# Fitting a nanobody to a bacterial sulfur carrier

A protein surface that mixes charged and oily side chains poses an awkward problem: a binder gains by covering the oily ones, but pays for every charge it takes out of water without supplying a polar partner. Our target, the sulfur carrier subunit of bacterial molybdopterin synthase, presents such a mixture.

Target sequence: MITVHIKLFALGRELIGTGELDWNCPEGTTVETLLKQLKNEYPRFAELTSFLTAVNMEYVEPNTALKDGDEVAIIPPVSGG

Starting nanobody sequence: EVQLQASGGGFVQPGGSLRLSCAASGSTDGLLGMGWFRQAPGKEREFVSAISLFGGGRSYYADSVKGRFTISRDNSKNTVYLQMNSLRAEDTATYYCAPTRGRYGEPQGDYWGQGTQVTVSS

Predicted starting complex, target first:
């Protein structure tokens, strides 16, 4: 099992009810799988339909494998203004 | 809306140390991290260091400062520090702190402010 640290902003923060949470998952869990796990635990998270994912302050593809202690940010788009 | 204020610059001899502070007024909940950037006269602003404001607070450094500079944050996550040791003449610059998010501690918005001057000279 690994633990990752999740940071949420804006709508994502509202849908989950916190701006930060620690998440335990199996070794080899990918960003894509993490997002599915979040939607399963927090069904309203599926309402967030557009966002970028950063791991350790670097944008990543969904098939990126996570490691213990990784910092995962779920970043909805900011206003285009 | 967060506002950031850099301070702690000064004049120091080569090999000396300085500690910079970046204080946030307002909530940092909308920020991925806070970072330090610097600009010497005639040069582009360059990344120095960043620290994430969540989880364990992972730190990032430009290669030119690794081993000499240390970034840290207080428990409230409203103040970030840059401890600069073994300073060299090439570290002379105006140092800015800015909120970061996404790749490489990218600055968020236009909030560069006035910065704080660090001068390393005999």
């Amino acid at each position: 099992m690994i633990t990752v640290h999740i940071k949420l902003f804006a709508l994502g923060r509202e849908l989950i009810g916190t701006g930060e949470l620690d998440w335990n998952c199996p070794e080899g869990t990918t960003v894509e799988t993490l997002l599915k796990q979040l939607k399963n635990e927090y069904p309203r998270f599926a309402e967030l339909t557009s966002f970028l994912t950063a791991v350790n302050m670097e944008y990543v593809e969904p098939n990126t494998a996570l490691k213990d202690g990784d910092e995962v940010a779920i970043i909805p788009p900011v206003s285009g203004g | 809306e967060v506002q950031l204020q850099a301070s702690g610059g000064g004049f120091v001899q080569p090999g000396g140390s300085l500690r910079l502070s970046c204080a946030a007024s307002g909530s940092t909940d909308g920020l991925l991290g806070m970072g330090w950037f610097r600009q010497a006269p005639g040069k582009e602003r360059e990344f120095v260091s960043a620290i994430s404001l969540f989880g364990g607070g992972r730190s990032y450094y430009a290669d030119s400062v690794k081993g000499r500079f240390t970034i840290s944050r207080d428990n409230s996550k409203n103040t970030v520090y840059l401890q600069m040791n073994s300073l060299r003449a090439e570290d002379t610059a105006t140092y800015y702190c800015a909120p970061t998010r996404g790749r490489y501690g990218e600055p968020q918005g236009d909030y560069w402010g006035q910065g704080t001057q660090v001068t390393v000279s005999s």

All structures and outcomes here are computed, and none has been confirmed by experiment. Residues are numbered sequentially along each chain, not by an antibody scheme. Each candidate adds mutations to the baseline, the best design so far, within the binding loops CDR1, CDR2 and CDR3. The starting nanobody has no reliably predicted position on the target.

## 1. Ser52 and Arg58

Do isoleucine in place of Ser52 and tyrosine in place of Arg58 help binding, hinder it, or neither? They are predicted to hinder it. CDR2 gains hydrophobic bulk and loses a charge, but neither design docks convincingly enough for contacts to explain the result.

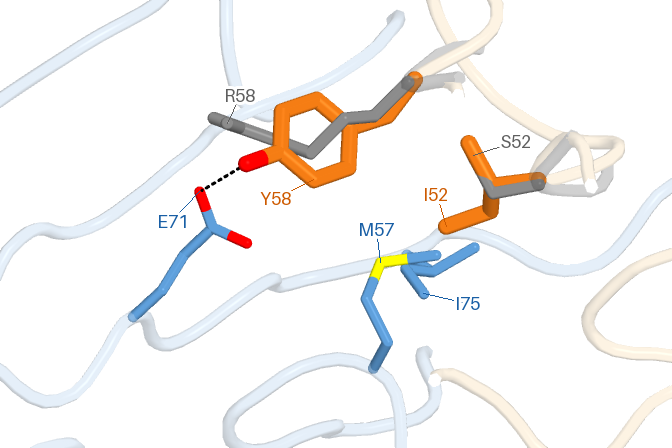
Ile52 and Tyr58 (orange) near target Met57, Glu71 and Ile75 (blue), with the old side chains (gray) overlaid on the new pose. The close-ups each come from a single predicted structure, whose polar contacts are dashed; the text goes by what most predictions agree on, which may be fewer bonds.

## 2. Ser52 and Gly55

With glutamine in place of Ser52 and aspartate in place of Gly55, does the binder hold on any differently? Yes, its predicted hold weakens. Both mutations enlarge small CDR2 residues, though without a dependable pose the cause stays open.

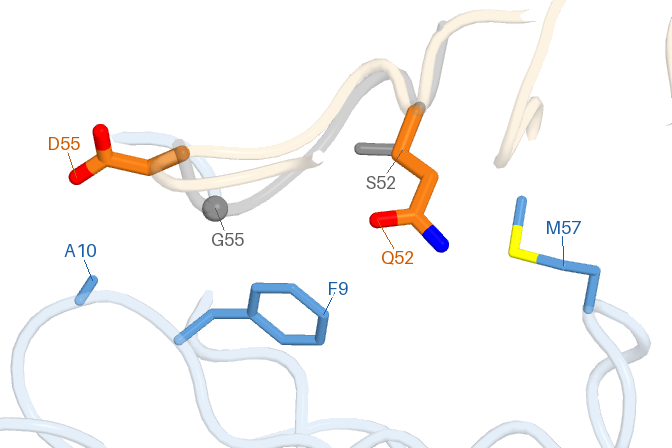
Gln52 and Asp55 near target Phe9, Ala10 and Met57, with the old binder overlaid.

## 3. Phe54 and Tyr104

Could histidine in place of Phe54 and glutamate in place of Tyr104 tighten the hold? No, the modelled hold is looser. CDR2 and CDR3 each trade an aromatic residue for something more polar, and the binder's placement remains uncertain.

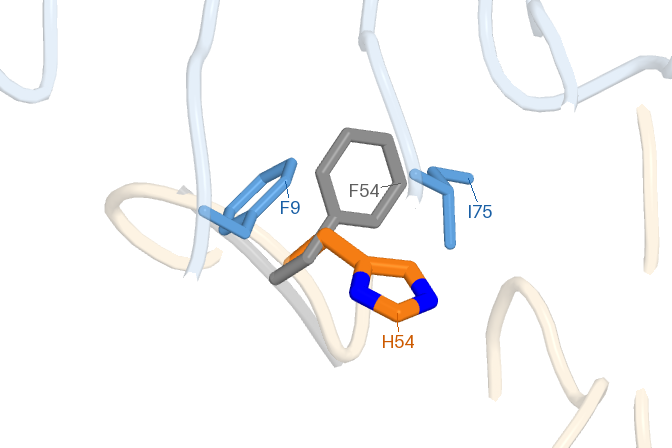
Histidine in place of Phe54 near target Phe9 and Ile75, with the old binder overlaid.

## 4. Asp29 and Arg101

Is there any penalty for asparagine in place of Asp29 and alanine in place of Arg101? Yes, a predicted one. CDR1 and CDR3 each lose a charge, but there are no trustworthy contacts to show whether that matters.

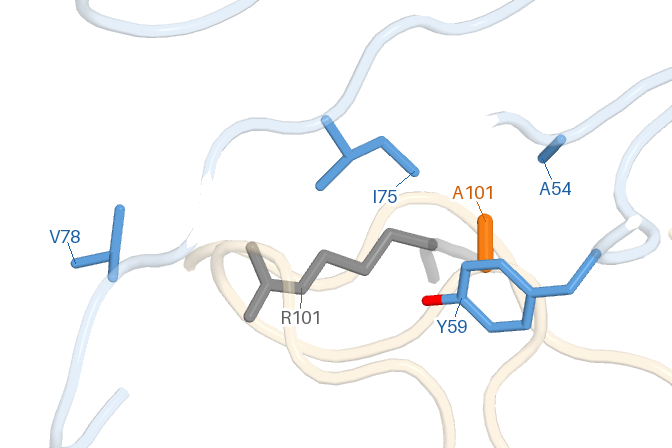
Alanine in place of Arg101, with target Ala54, Tyr59, Ile75 and Val78.

## 5. Arg58 and Arg103

Which way would binding move with leucine in place of Arg58 and glycine in place of Arg103? Downward, the prediction says. Removing these positive charges from CDR2 and CDR3 leaves the docking unresolved.

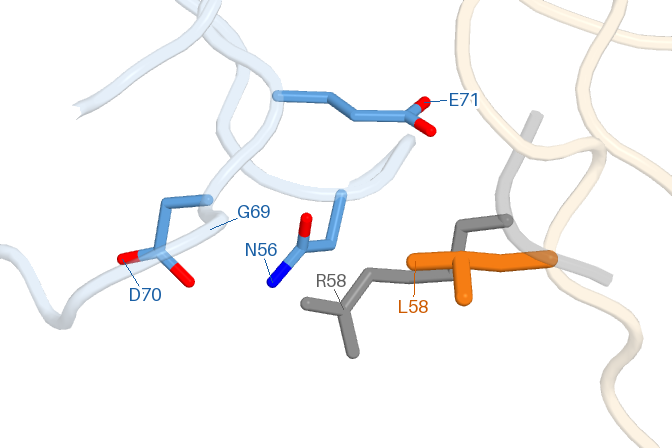
Leucine in place of Arg58, with target Asn56, Gly69, Asp70 and Glu71.

## 6. Gly56 and Arg58

Is binding preserved with asparagine in place of Gly56 and threonine in place of Arg58? No, predicted binding is reduced. CDR2 gives up a flexible glycine and a long, charged side chain, again with no firm pose to interpret.

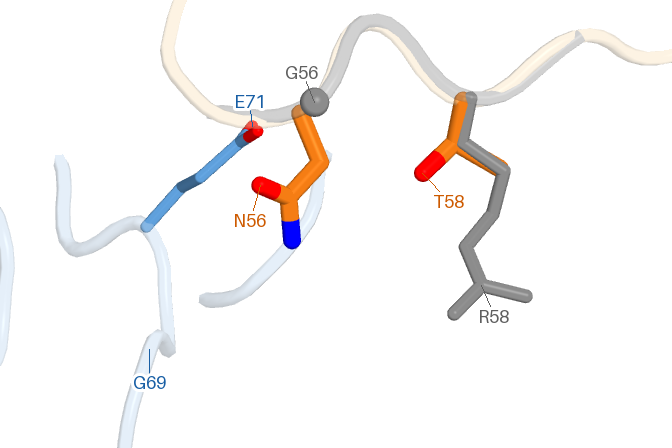
Binder Asn56 and Thr58 near target Gly69 and Glu71, with the old binder overlaid.

## 7. Leu31 and Arg58

What is the verdict on isoleucine in place of Leu31 and lysine in place of Arg58? Neither help nor hindrance is predicted. These conservative mutations in CDR1 and CDR2 leave the placement unsettled, and the baseline stands.

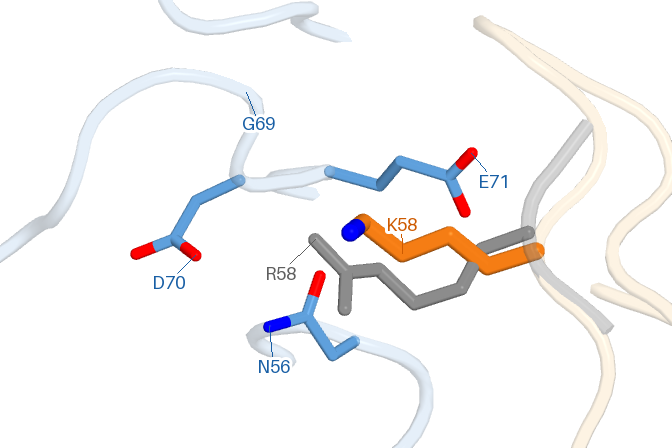
Lysine in place of Arg58, with target Asn56, Gly69, Asp70 and Glu71.

## 8. Arg103 and Glu106

Does the hold change with tyrosine in place of both Arg103 and Glu106? Not really; it is computed to be about the same. Exchanging opposite charges in CDR3 for aromatic rings yields no credible pose, and neither mutation is kept.

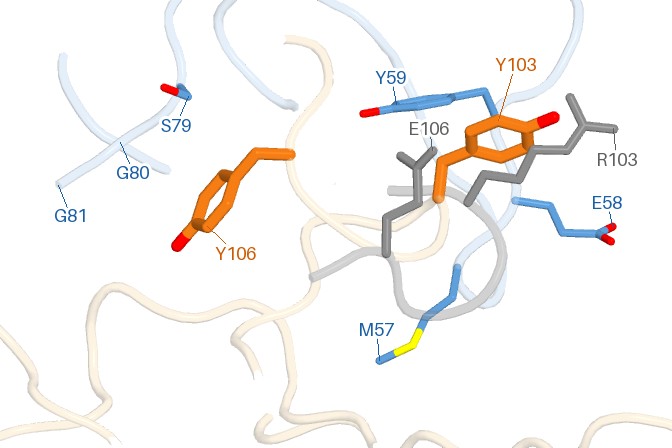
Tyr103 and Tyr106, with target Met57, Glu58 and Tyr59.

## 9. Leu31 and Gly33

Could isoleucine in place of Leu31 and arginine in place of Gly33 give a firmer grip? No, a looser one is expected. Arginine adds considerable bulk to CDR1, but the geometry is too uncertain to blame crowding.

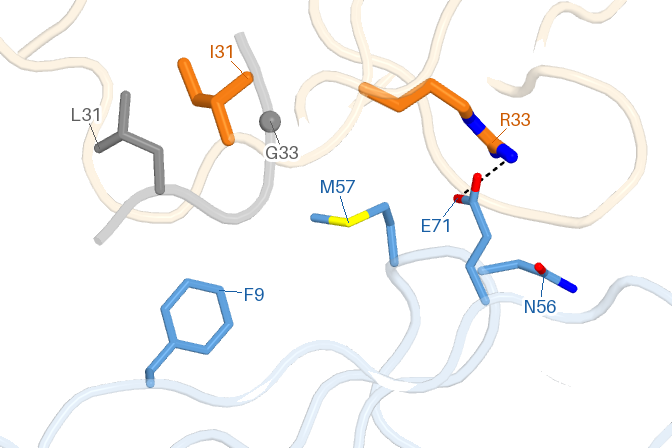
Ile31 and Arg33, with target Phe9, Asn56, Met57 and Glu71.

## 10. Ser52 and Gly55

Is there a cost to asparagine in place of Ser52 and serine in place of Gly55? Yes, modelled binding drops. No reliable contacts account for the effect of these polar CDR2 mutations, and the starting nanobody remains the baseline.

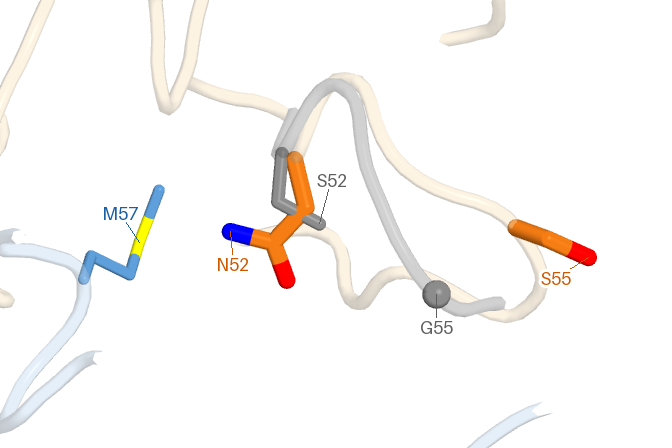
Asn52 and Ser55 near target Met57, with the old binder overlaid.

## 11. Gly56 and Thr100

If the baseline acquires proline in place of Gly56 and valine in place of Thr100, where does binding go? Upward, by prediction, and this candidate becomes the baseline.

A well-defined pose now appears. Pro56 in CDR2 rests against the target's strand residues His5 and Glu71, while Val100 in CDR3 only grazes target Met57. Proline restricts a backbone that glycine leaves free, so it may hold CDR2 in a suitable shape, although the mutations arrive together and neither can claim the gain alone.

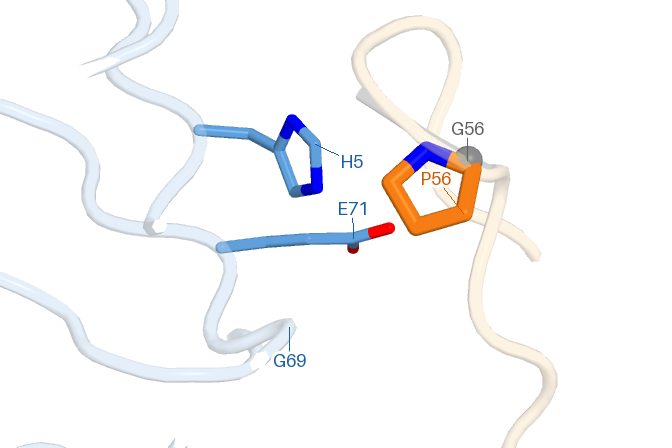
Proline in place of Gly56, with target His5, Gly69 and Glu71.

## 12. Phe54 and Gly57

Does binding hold up with histidine in place of Phe54 and aspartate in place of Gly57? No, predicted binding falls sharply.

In the baseline, Phe54 lies across target His5, Ile6, Lys7, Glu20, Glu71 and Val72, a reminder that even charged residues offer hydrocarbon stems to a ring. The Gly57 backbone hydrogen-bonds to target Glu71. The candidate has no dependable pose, perhaps because histidine suits that surface less well or because aspartate repels the glutamate.

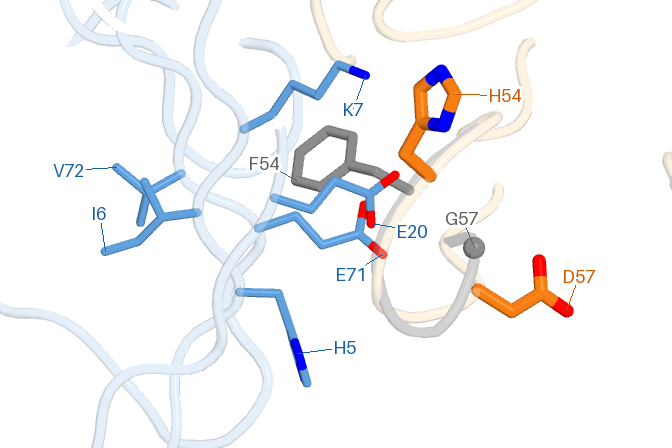
His54 and Asp57 laid onto the baseline pose, with target His5, Ile6, Lys7, Glu20, Glu71 and Val72.

## 13. Phe54 and Tyr104

Are isoleucine in place of Phe54 and aspartate in place of Tyr104 a help, a hindrance, or neither? A predicted hindrance.

Of the ring's broad footprint, Ile54 keeps only target Lys7 and Glu71. Tyr104 leans on target Met57, whereas Asp104 finds no steady partner. Elsewhere, binder Asp29 gains contact with target Phe9, and binder Gly102 forms a backbone hydrogen bond with target Met57, but these apparently fail to repay the lost packing.

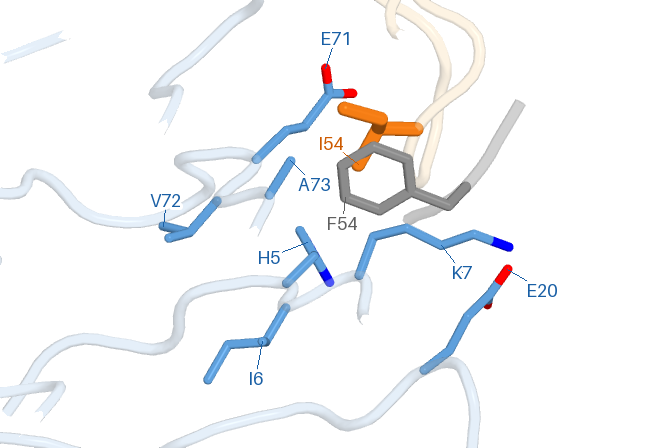
Isoleucine in place of Phe54, with target His5, Lys7, Glu20, Glu71 and neighbours.

## 14. Pro56 and Arg58

If we put leucine in place of both Pro56 and Arg58, does the grip change? Yes, the modelled grip slackens.

Pro56 sits against target His5 and Glu71, while Arg58 hydrogen-bonds to target Asn56 and, through its backbone, to Glu71. With the leucines, the pose becomes uncertain. Leucine supplies neither proline's rigidity nor a hydrogen-bonding side chain, and either loss could matter.

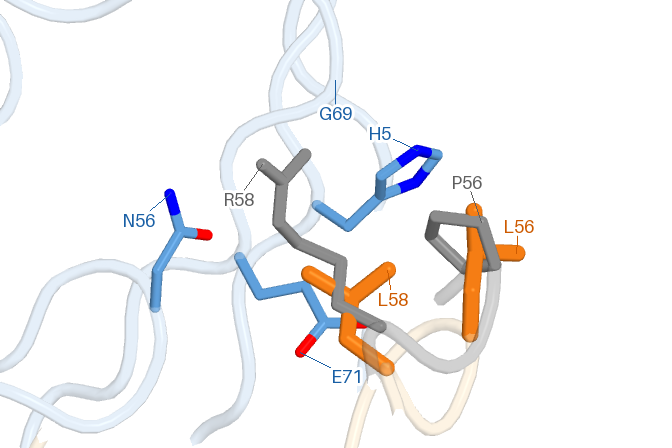
Leu56 and Leu58, with target His5, Asn56, Gly69 and Glu71.

## 15. Leu32 and Phe54

Could tryptophan in place of Leu32 and valine in place of Phe54 strengthen the hold? No, the predicted hold stays similar, so the baseline is unchanged.

In CDR1, Leu32 touches target Phe9, Met57 and Ala73, and tryptophan extends that reach to target Ala54, Tyr59 and Ile75. Meanwhile, binder Val54 retains only target Lys7 and Glu71. Better coverage of the hydrophobic patch may offset the missing phenyl ring.

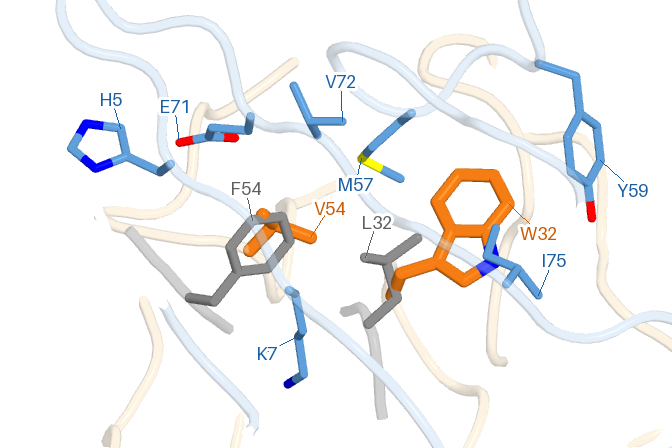
Trp32 and Val54, with target His5, Lys7, Met57, Tyr59, Glu71, Val72 and Ile75.

## 16. Asp29 and Gly55

Is there any penalty for glycine in place of Asp29 and leucine in place of Gly55? Yes, a large one is predicted.

The baseline's Asp29 backbone hydrogen-bonds to target Lys7, and Gly55 skims target His5, Glu20 and Glu71. The candidate cannot be placed reliably. Leucine may crowd the CDR2 turn, or the new glycine may loosen CDR1.

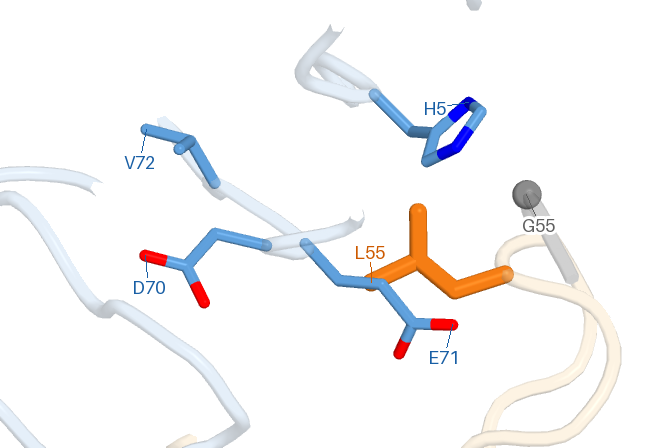
Leucine in place of Gly55, laid onto the baseline pose, with target His5, Asp70, Glu71 and Val72.

## 17. Arg58 and Gly102

Which direction does binding take with lysine in place of Arg58 and asparagine in place of Gly102? Predicted binding moves strongly upward, and both mutations join the baseline.

Lys58 keeps arginine's packing against target Asn56 and Glu71 and its backbone bond to Glu71, but loses the hydrogen bond to Asn56. Gly102 brushes target Met57, Tyr59 and Ile75; Asn102 brushes only Met57. These contacts hardly explain the gain.

The new interactions lie further along CDR3, where Arg103 settles against target Met57, and Tyr104 both touches and hydrogen-bonds to target Glu58. This suggests a better-seated loop, though neither mutation is tested alone.

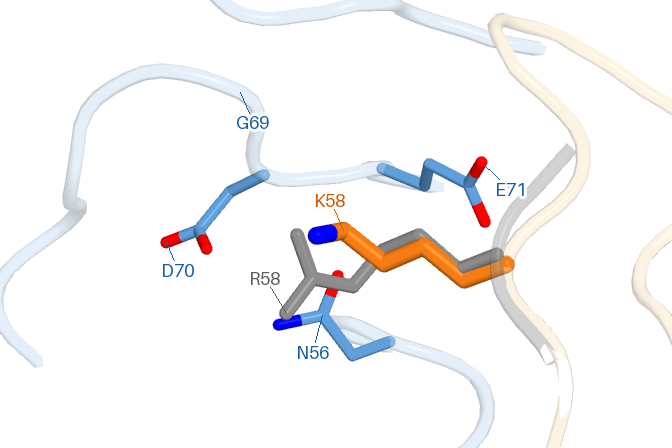
Lysine in place of Arg58, with target Asn56, Gly69, Asp70 and Glu71.

## 18. Leu31 and Lys58

Is binding preserved with phenylalanine in place of Leu31 and histidine in place of Lys58? It is predicted to be preserved and improved, and both mutations are kept.

Leu31 just reaches target Phe9, and Phe31 adds only a glancing contact with target Lys7. His58 retains the packing and backbone bond with target Glu71, trades packing against target Asn56 for a hydrogen bond, and adds another to the backbone of target Gly69. Its compact ring can both donate and accept hydrogen bonds, which plausibly suits these target loops, though Phe31 may also contribute.

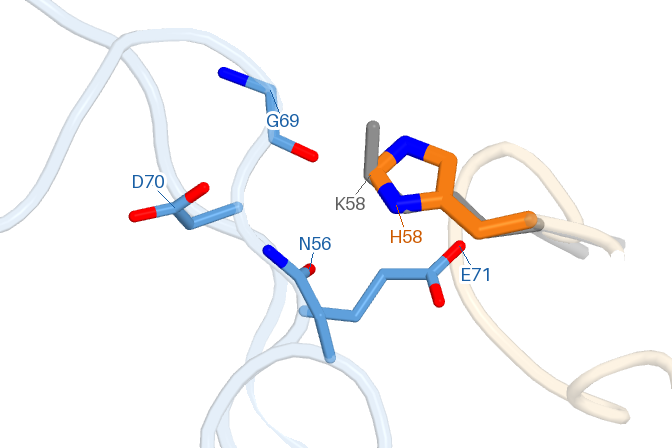
Histidine in place of Lys58, with target Asn56, Gly69, Asp70 and Glu71.

## What the target wants from a binder

Candidate 18 is the best overall, carrying Phe31, Pro56, His58, Val100 and Asn102. Its interface is confidently modelled, and its predicted binding is far better than the starting design's.

Final sequence: EVQLQASGGGFVQPGGSLRLSCAASGSTDGFLGMGWFRQAPGKEREFVSAISLFGPGHSYYADSVKGRFTISRDNSKNTVYLQMNSLRAEDTATYYCAPVRNRYGEPQGDYWGQGTQVTVSS

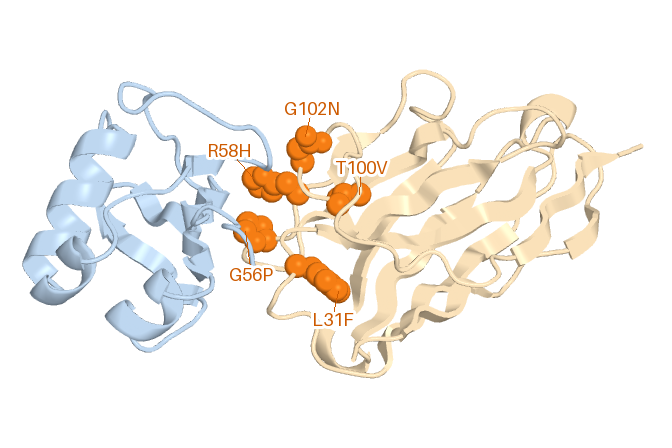
The final complex, with the target pale blue, the binder pale orange and the mutated side chains as orange spheres.

The predictions favor a CDR2 fitted closely to the target's strands around Glu71. That means a broad hydrophobic ring at binder position 54, proline at 56, and a hydrogen-bonding residue such as histidine at 58. Small residues complete the loop: Gly55, plus Ser52 and Gly57, which both hydrogen-bond to target Glu71.

They also favor a hydrophobic side chain at binder position 32 over target Phe9 and Met57, with framework Tyr60 against target Asn56 and Met57. Charges find partners in the final model: binder Asp29 forms a salt bridge with target Arg13, and binder Arg103 forms one with target Glu58, which Tyr104 also hydrogen-bonds.

Because every candidate pairs mutations, the cautions are tentative. The predictions lean against enlarging binder positions 52 and 55, placing an acid at 57 or 104, putting leucine at 58, or giving up the Phe54 ring without adding hydrophobic packing elsewhere.